# Designing a minibinder for ribosomal protein uL29

The target, large ribosomal subunit protein uL29 from Ignavibacteria: MKMKEIKELTTEELKTALVENYEALTNLKFRNALKQEANPASIRNTRKTIARLLTVQKEREIKTQNN

The starting binder, 88 residues long: KNISPEVREKLKQLVIEQYPVLQMLDIEAGIAYASRLFRLLGQAMTPRQVREVVEEAIRETGPPPRIERILLAGLEVFKEEAGFDDDQ

Backbone model:
Amino acid sequence: MKMKEIKELTTEELKTALVENYEALTNLKFRNALKQEANPASIRNTRKTIARLLTVQKEREIKTQNN
Amino acid sequence: KNISPEVREKLKQLVIEQYPVLQMLDIEAGIAYASRLFRLLGQAMTPRQVREVVEEAIRETGPPPRIERILLAGLEVFKEEAGFDDDQ
Repeated sequence: MKMKEIKELTTEELKTALVENYEALTNLKFRNALKQEANPASIRNTRKTIARLLTVQKEREIKTQNN
Repeated sequence: KNISPEVREKLKQLVIEQYPVLQMLDIEAGIAYASRLFRLLGQAMTPRQVREVVEEAIRETGPPPRIERILLAGLEVFKEEAGFDDDQ
């Protein structure tokens, strides 16, 4: 997902996307650890998506605390 | 099942890597997430081995009580589902 798309998510949608991407990454890493058809590009892309989601989540938490 | 010590260690690290997501979920959602993780691990390990890996992760990392509670409850759900699914 691109950052623009992520910023349009509600806080609940952001949480859902985070959970879904963490679970997807876990499945990929599980297969990779067992040397079963893991795609390194998929692992990298999923990590990038999680990082972007976490960035937006943290930004929203900072705004809430400042209010 | 006969996984190498290196693979076993990687699977333990996968459990530890889930702590951030478990932290942001409520208890019930966290328990469900943890049970799905343990079901995935059960594809490579016996239920006893899954429990041992999870308990070892808890002992080595000392997670907050909430995360520890979620992990232990997720193990109980995992064990119950395995017993109920096959015979019904």

The site is a helical stretch of the target running from Lys15 to Leu34. Target Leu18, Val19 and Tyr22 form a largely nonpolar patch at one end, and Phe30, Ala33 and Leu34 form another at the other. Polar target residues, including Glu23, Thr26 and Lys29, lie between. The binder meets this surface with its first two helices and their connecting loop.

Every structure and outcome here is computed, with no binding experiment behind it. Each design makes substitutions in the baseline, the best binder so far, and is compared with it. Substitutions carry forward only when a design becomes the new baseline.

## Around target Thr26 and Phe30

Design 1. Binder Leu14 lies against target Lys29 and Phe30, while binder Tyr33 touches target Val19 and Glu23, hydrogen-bonding to the latter's backbone. Is the binder improved by changing leucine 14 to glutamine and tyrosine 33 to valine?

Prediction: It appears not; modelled binding worsens greatly. Gln14 bonds to the backbone of target Thr26 but leaves Phe30, and Val33 touches target Val19 and Tyr22 without reaching Glu23. Binder Gln18 and Met24 also lose hydrogen bonds. Either substitution could be responsible.

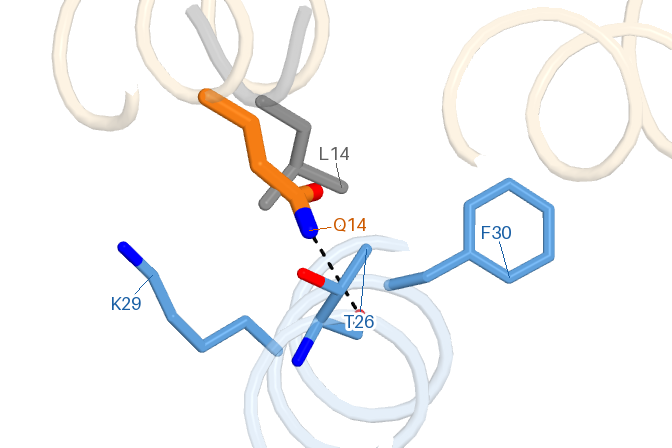
Leucine 14 to glutamine, with the old side chain gray, the new one orange, and target Thr26, Lys29 and Phe30 blue. Each close-up shows one of several predicted models, with close polar atoms joined by dashes; a bond that most other predictions lack is treated as absent in the text.

Design 2. Binder Leu37 grazes target Thr26, and binder Leu41 rests on target Phe30. What does changing leucine 37 to isoleucine and leucine 41 to glutamine do to affinity?

Prediction: It lowers expected affinity sharply, and no reliable bound arrangement emerges. A polar amide may be a poor neighbor for the ring of target Phe30, though Ile37 could also contribute.

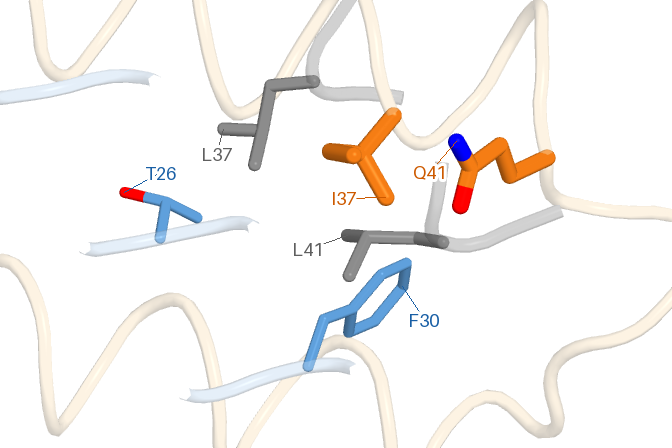
Leucine 37 to isoleucine and leucine 41 to glutamine, with target Thr26 and Phe30.

Design 3. Binder Gln18 touches and hydrogen-bonds to target Thr26; Leu25, in the binder's loop, touches target Val19. Would changing glutamine 18 to asparagine and leucine 25 to glutamine give a stronger or weaker candidate?

Prediction: Stronger, it seems, and this becomes the baseline. Asn18 keeps the hydrogen bond, and Gln25 still meets target Val19. The shorter amide may fit beside target Thr26 more comfortably, but the contacts do not clearly explain the gain.

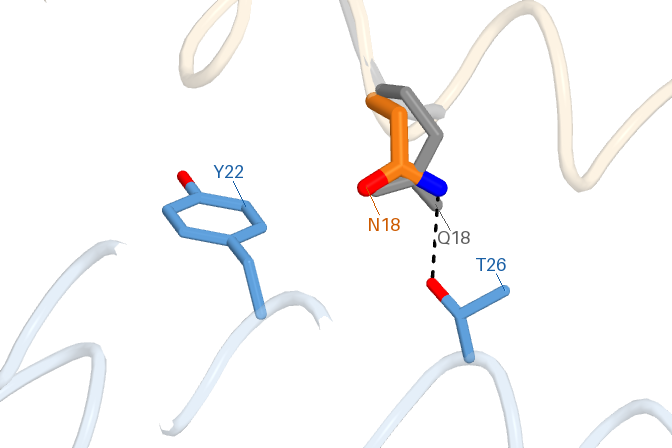
Glutamine 18 to asparagine, with target Tyr22 and Thr26.

## The charged flanks at target Lys29 and Glu23

Design 4. Binder Glu17 forms a salt bridge with target Lys29, and binder Met24 touches target Leu18. Does changing glutamate 17 to lysine and methionine 24 to arginine improve the binder?

Prediction: Apparently not; computed binding worsens. Lys17 puts a positive charge near target Lys29, while Arg24 reaches target Leu54 and hydrogen-bonds to Gln57. Repulsion between the lysines is a plausible cause, although Arg24 may share the blame.

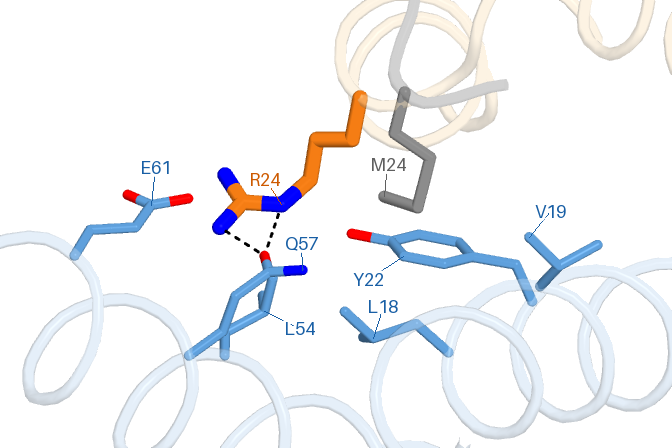
Methionine 24 to arginine, with target Leu18, Val19, Tyr22, Leu54, Gln57 and Glu61.

Design 5. Binder Glu17 pairs with target Lys29, and Arg36, on the binder's second helix, forms a salt bridge with target Glu23. How does changing glutamate 17 to aspartate and arginine 36 to tyrosine affect affinity?

Prediction: It lowers modelled affinity. Asp17 keeps its salt bridge, whereas Tyr36 leans on target Glu23 and hydrogen-bonds to Asn27. Losing the arginine's charge pairing seems the likelier cost.

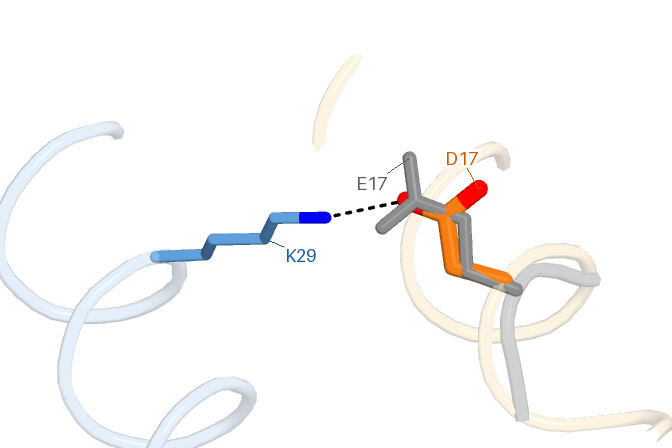
Glutamate 17 to aspartate, with target Lys29.

Design 6. A helical turn from the Arg36 salt bridge, binder Leu40 spans target Thr26, Asn27 and Phe30. Is the candidate stronger or weaker after changing arginine 36 to phenylalanine and leucine 40 to valine?

Prediction: Weaker, it seems. Phe36 touches target Glu23 and Thr26 but offers no charge, and Val40 falls short of target Asn27. Elsewhere, contacts grow at target Leu34 and Tyr22 and thin at Leu18 and Val19. The missing bridge and shorter side chain may both matter.

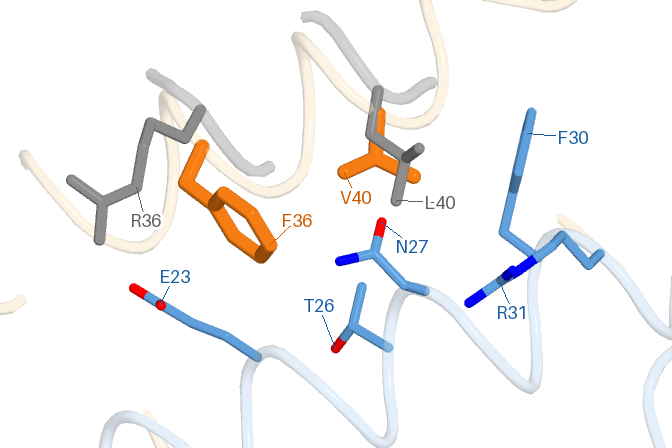
Arginine 36 to phenylalanine and leucine 40 to valine, with target Glu23, Thr26, Asn27, Phe30 and Arg31.

## The ends of the site, near target Val19 and Ala33

Design 7. Binder Val21 sits against target Val19 and Tyr22, and binder Leu40 against target Thr26, Asn27 and Phe30. Is the binder improved by changing valine 21 to tryptophan and leucine 40 to valine?

Prediction: It appears not; expected binding is far worse. Trp21 adds contact with target Leu18, but binder Met24 loses that residue, and binder Gln25 and Tyr33 lose target Val19. Val40 retains only target Phe30. The bulky indole may displace its neighbors, though its effect is not isolated.

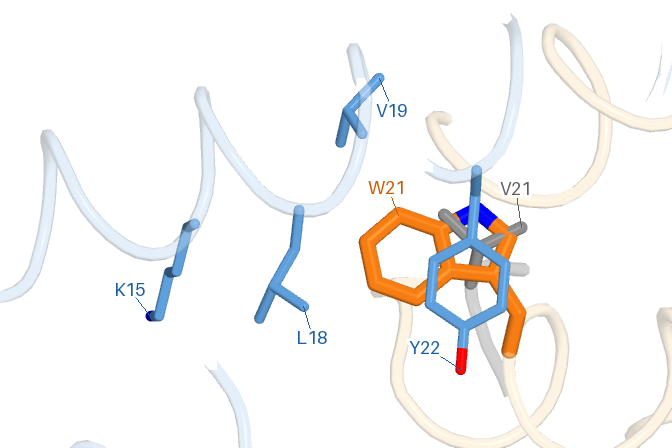
Valine 21 to tryptophan, with target Lys15, Leu18, Val19 and Tyr22.

Design 8. Binder Val7 only skims target Ala33 and Leu34, and binder Lys10 touches that alanine. What does changing valine 7 to isoleucine and lysine 10 to methionine do to affinity?

Prediction: It leaves computed affinity about the same. Ile7 now rests on target Leu34, and Met10 keeps the alanine contact. Extra nonpolar surface at this edge seems to add little.

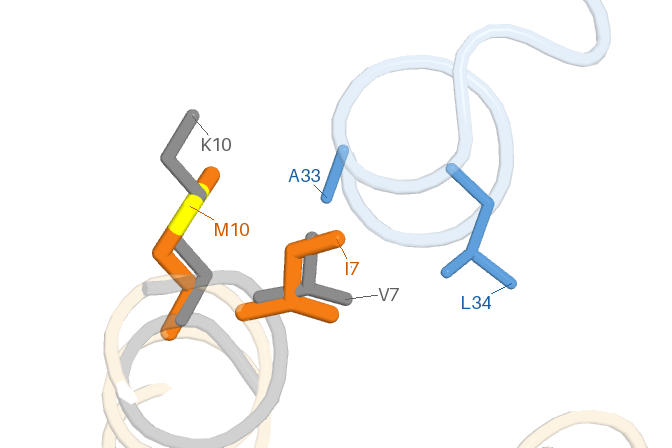
Valine 7 to isoleucine and lysine 10 to methionine, with target Ala33 and Leu34.

Design 9. Binder Gln25 touches target Val19; Glu55, on the binder's third helix, makes no lasting target contact. Would changing glutamine 25 to leucine and glutamate 55 to aspartate give a stronger or weaker candidate?

Prediction: Neither; it seems equivalent. The restored leucine also touches target Val19, and Asp55 stays uninvolved. This suggests that Asn18 supplies the gain in design 3.

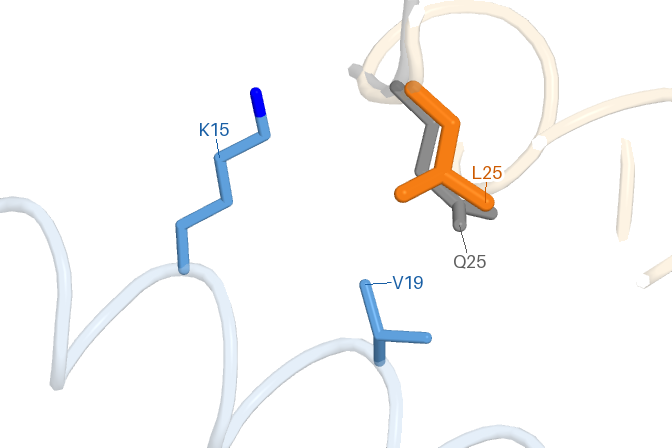
Glutamine 25 to leucine, with target Lys15 and Val19.

Design 10. Binder Glu17 and Gln25 meet target Lys29 and Val19, respectively. Does changing glutamate 17 to aspartate and glutamine 25 to leucine improve the binder?

Prediction: It appears not; little changes. The salt bridge and loop contact both survive. Since aspartate seems tolerated, Tyr36 becomes the more probable cause of the decline in design 5.

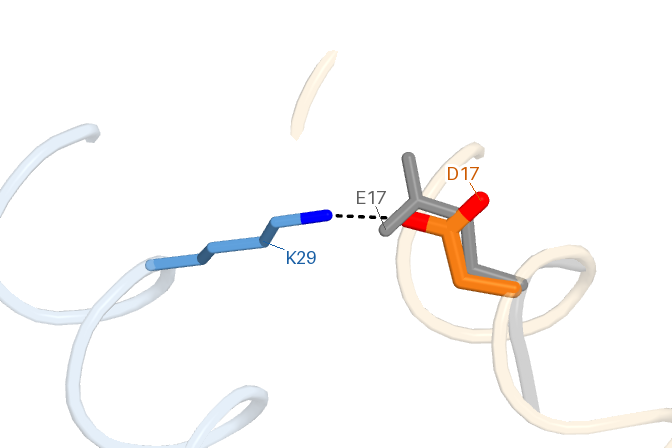
Glutamate 17 to aspartate, beside target Lys29.

Design 11. Binder Val7 brushes target Ala33 and Leu34, and binder Leu37 scarcely reaches target Thr26. How does changing valine 7 to threonine and leucine 37 to phenylalanine affect affinity?

Prediction: Modelled affinity is essentially unchanged. Thr7 remains marginal, while Phe37 settles against target Thr26. Both positions seem to have some latitude, and an added contact need not bring a benefit.

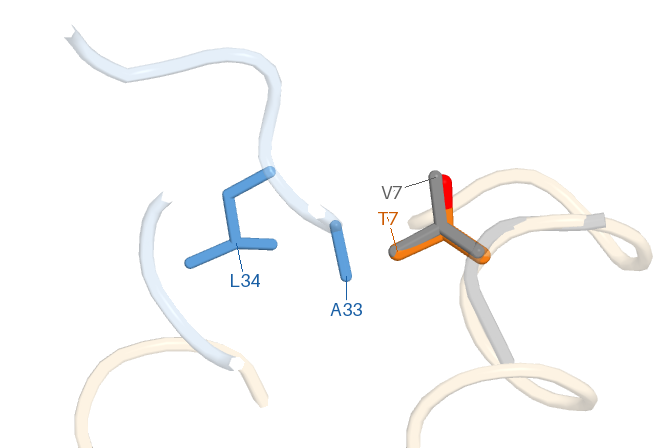
Valine 7 to threonine, with target Ala33 and Leu34.

## The central face, from target Val19 to Phe30

Design 12. In the baseline, binder Leu14 covers target Thr26, Lys29 and Phe30, and binder Val21 meets target Val19 and Tyr22. Would changing leucine 14 to asparagine and valine 21 to proline strengthen or weaken the candidate?

Prediction: Weaken it greatly, it seems. The binder cannot be placed with confidence. Asparagine removes nonpolar surface, and proline, which lacks a backbone amide hydrogen, may disturb the first helix.

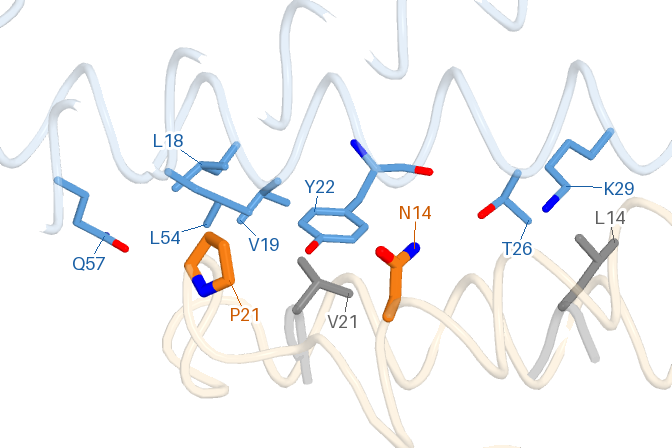
Leucine 14 to asparagine and valine 21 to proline, overlaid on the baseline pose, with target Leu18, Val19, Tyr22, Thr26, Lys29, Leu54 and Gln57.

Design 13. Binder Tyr33 touches target Val19 and bonds to the Glu23 backbone; binder Leu40 covers target Thr26, Asn27 and Phe30. Is the binder improved by changing tyrosine 33 to leucine and leucine 40 to isoleucine?

Prediction: Apparently not; computed binding is much worse. Leu33 keeps only target Val19. Ile40 retains the leucine's partners, but binder Leu41 loses target Phe30. As in design 1, losing the tyrosine's reach and hydroxyl may be costly, though altered branching at position 40 could matter too.

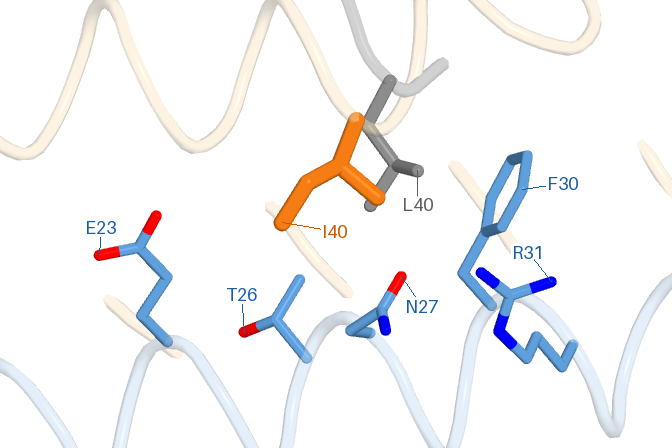
Leucine 40 to isoleucine, with target Glu23, Thr26, Asn27, Phe30 and Arg31.

Design 14. Binder Leu14 nestles among target Thr26, Lys29 and Phe30, and binder Gln25 touches target Val19. What does changing leucine 14 to tyrosine and glutamine 25 to arginine do to affinity?

Prediction: It lowers expected affinity steeply, leaving no dependable model of the complex. Tyrosine may be too large for the leucine's space, and arginine may be unwelcome near target Lys15.

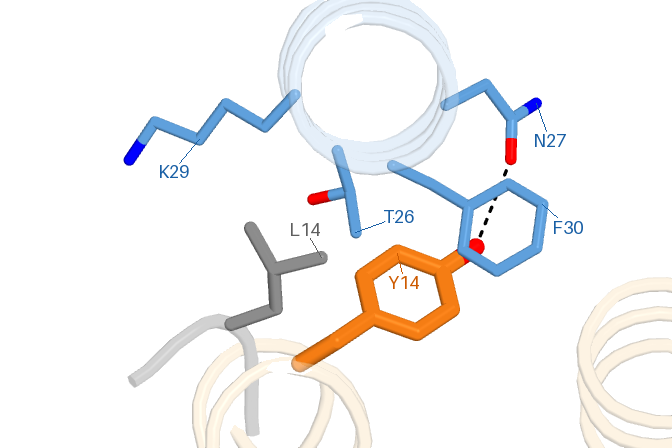
Leucine 14 to tyrosine, with target Thr26, Asn27, Lys29 and Phe30.

Design 15. Binder Glu17 pairs with target Lys29, and binder Val21 rests on target Val19 and Tyr22. Is the candidate stronger or weaker after changing glutamate 17 to aspartate and valine 21 to alanine?

Prediction: Far weaker, it seems, and its placement is uncertain. Aspartate is tolerated in design 10, so suspicion falls on Ala21, whose methyl group probably cannot fill the valine's space.

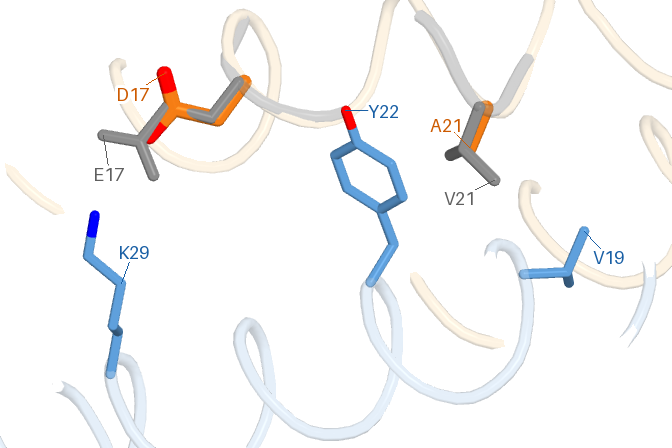
Glutamate 17 to aspartate and valine 21 to alanine, overlaid on the baseline pose, with target Val19, Tyr22 and Lys29.

Design 16. Binder Val21 contacts target Val19 and Tyr22, while binder Leu41 contacts target Phe30. Does changing valine 21 to leucine and leucine 41 to glutamate improve the binder?

Prediction: It appears not; modelled binding deteriorates badly, with no trustworthy arrangement. Burying a carboxylate beside target Phe30 is probably costly, echoing the polar substitution in design 2, but Leu21 may also crowd its site.

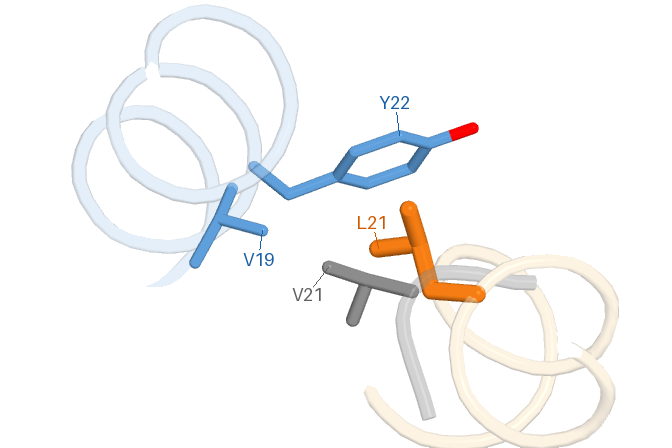
Valine 21 to leucine, overlaid on the baseline pose, with target Val19 and Tyr22.

Design 17. Binder Tyr33 spans target Val19 and Glu23, and binder Leu37 grazes target Thr26. How does changing tyrosine 33 to histidine and leucine 37 to tryptophan affect affinity?

Prediction: Computed affinity falls sharply, and the bound geometry is unresolved. Histidine may not reach the tyrosine's hydrogen-bond partner, and tryptophan may overfill a space that accepts phenylalanine.

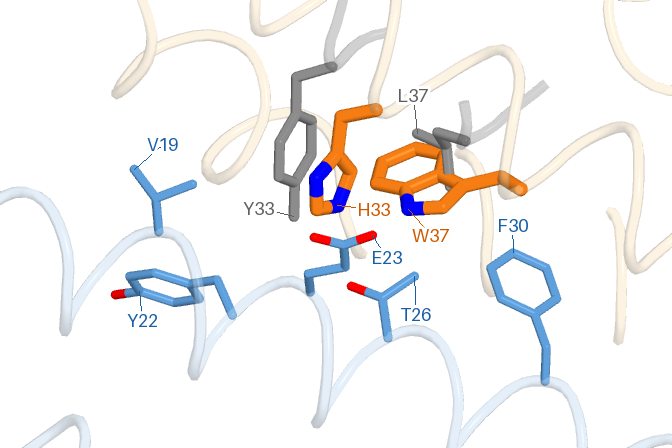
Tyrosine 33 to histidine and leucine 37 to tryptophan, with target Val19, Tyr22, Glu23, Thr26 and Phe30.

## The binder's loops and first helix

Design 18. Binder Gln25 touches target Val19; Phe84, in a loop near the binder's end, has no persistent target contact. Would changing glutamine 25 to leucine and phenylalanine 84 to glutamate give a stronger or weaker candidate?

Prediction: Neither; it looks equivalent. Leu25 keeps the valine contact, and binder Met24 gains target Tyr22. Glu84 stays out of the interface, which probably explains why so large a chemical change is tolerated.

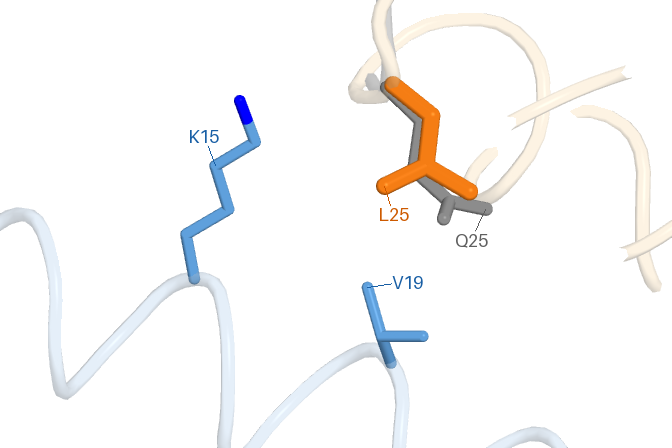
Glutamine 25 to leucine, beside target Lys15 and Val19.

Design 19. Binder Lys10 touches target Ala33, and binder Glu17 holds its salt bridge with target Lys29. Is the binder improved by changing lysine 10 to glutamine and glutamate 17 to phenylalanine?

Prediction: It appears so, and this becomes the baseline. Gln10 keeps the alanine contact, while Phe17 gives up the bridge and lies against target Tyr22 and Leu25. Covering that nonpolar surface plausibly outweighs the charge pair, although Gln10 may contribute.

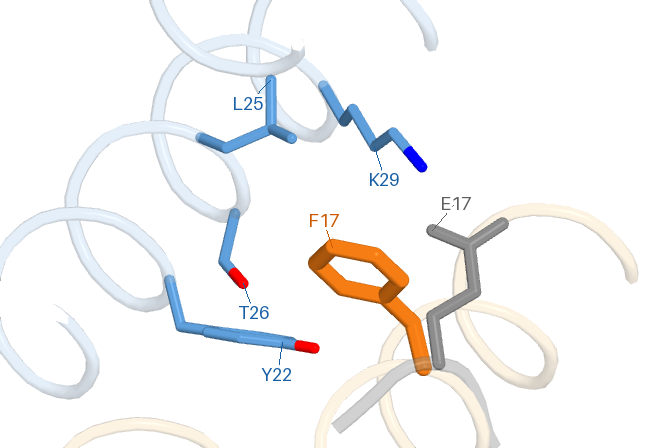
Glutamate 17 to phenylalanine, with target Tyr22, Leu25, Thr26 and Lys29.

## The whole interface

The best binder overall is design 19: KNISPEVREQLKQLVIFNYPVLQMQDIEAGIAYASRLFRLLGQAMTPRQVREVVEEAIRETGPPPRIERILLAGLEVFKEEAGFDDDQ

It carries lysine 10 to glutamine, glutamate 17 to phenylalanine, glutamine 18 to asparagine and leucine 25 to glutamine. It is predicted to bind far better than the starting binder, with a confidently modelled interface.

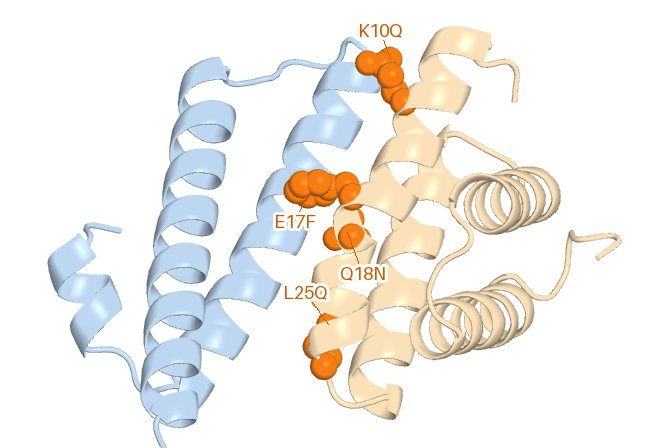
The final complex, with the target pale blue, the binder pale orange, and side chains that differ from the start as orange spheres.

The predictions favor a closely fitted nonpolar face: binder Leu14, Leu40 and Leu41 around target Phe30, binder Val21 against target Val19 and Tyr22, and binder Phe17 over target Tyr22 and Leu25. Binder Leu11, Gln43 and Ala44 also surround target Phe30 but are untested.

Among polar contacts, they favor the short amide of binder Asn18 at target Thr26, binder Tyr33 reaching the backbone of target Glu23, and positively charged binder Arg36 pairing with that glutamate. Binder positions 7, 10, 25 and 37 accept some variation, as do the noncontacting positions 55 and 84.

Because substitutions come in pairs, individual assignments remain inferences. Within that limit, the predictions favor avoiding polar replacements for binder Leu14 and Leu41, a change of size or a proline at 21, shorter side chains at 33, loss of the charge at 36, valine or isoleucine at 40, and a positive charge at 17 facing target Lys29.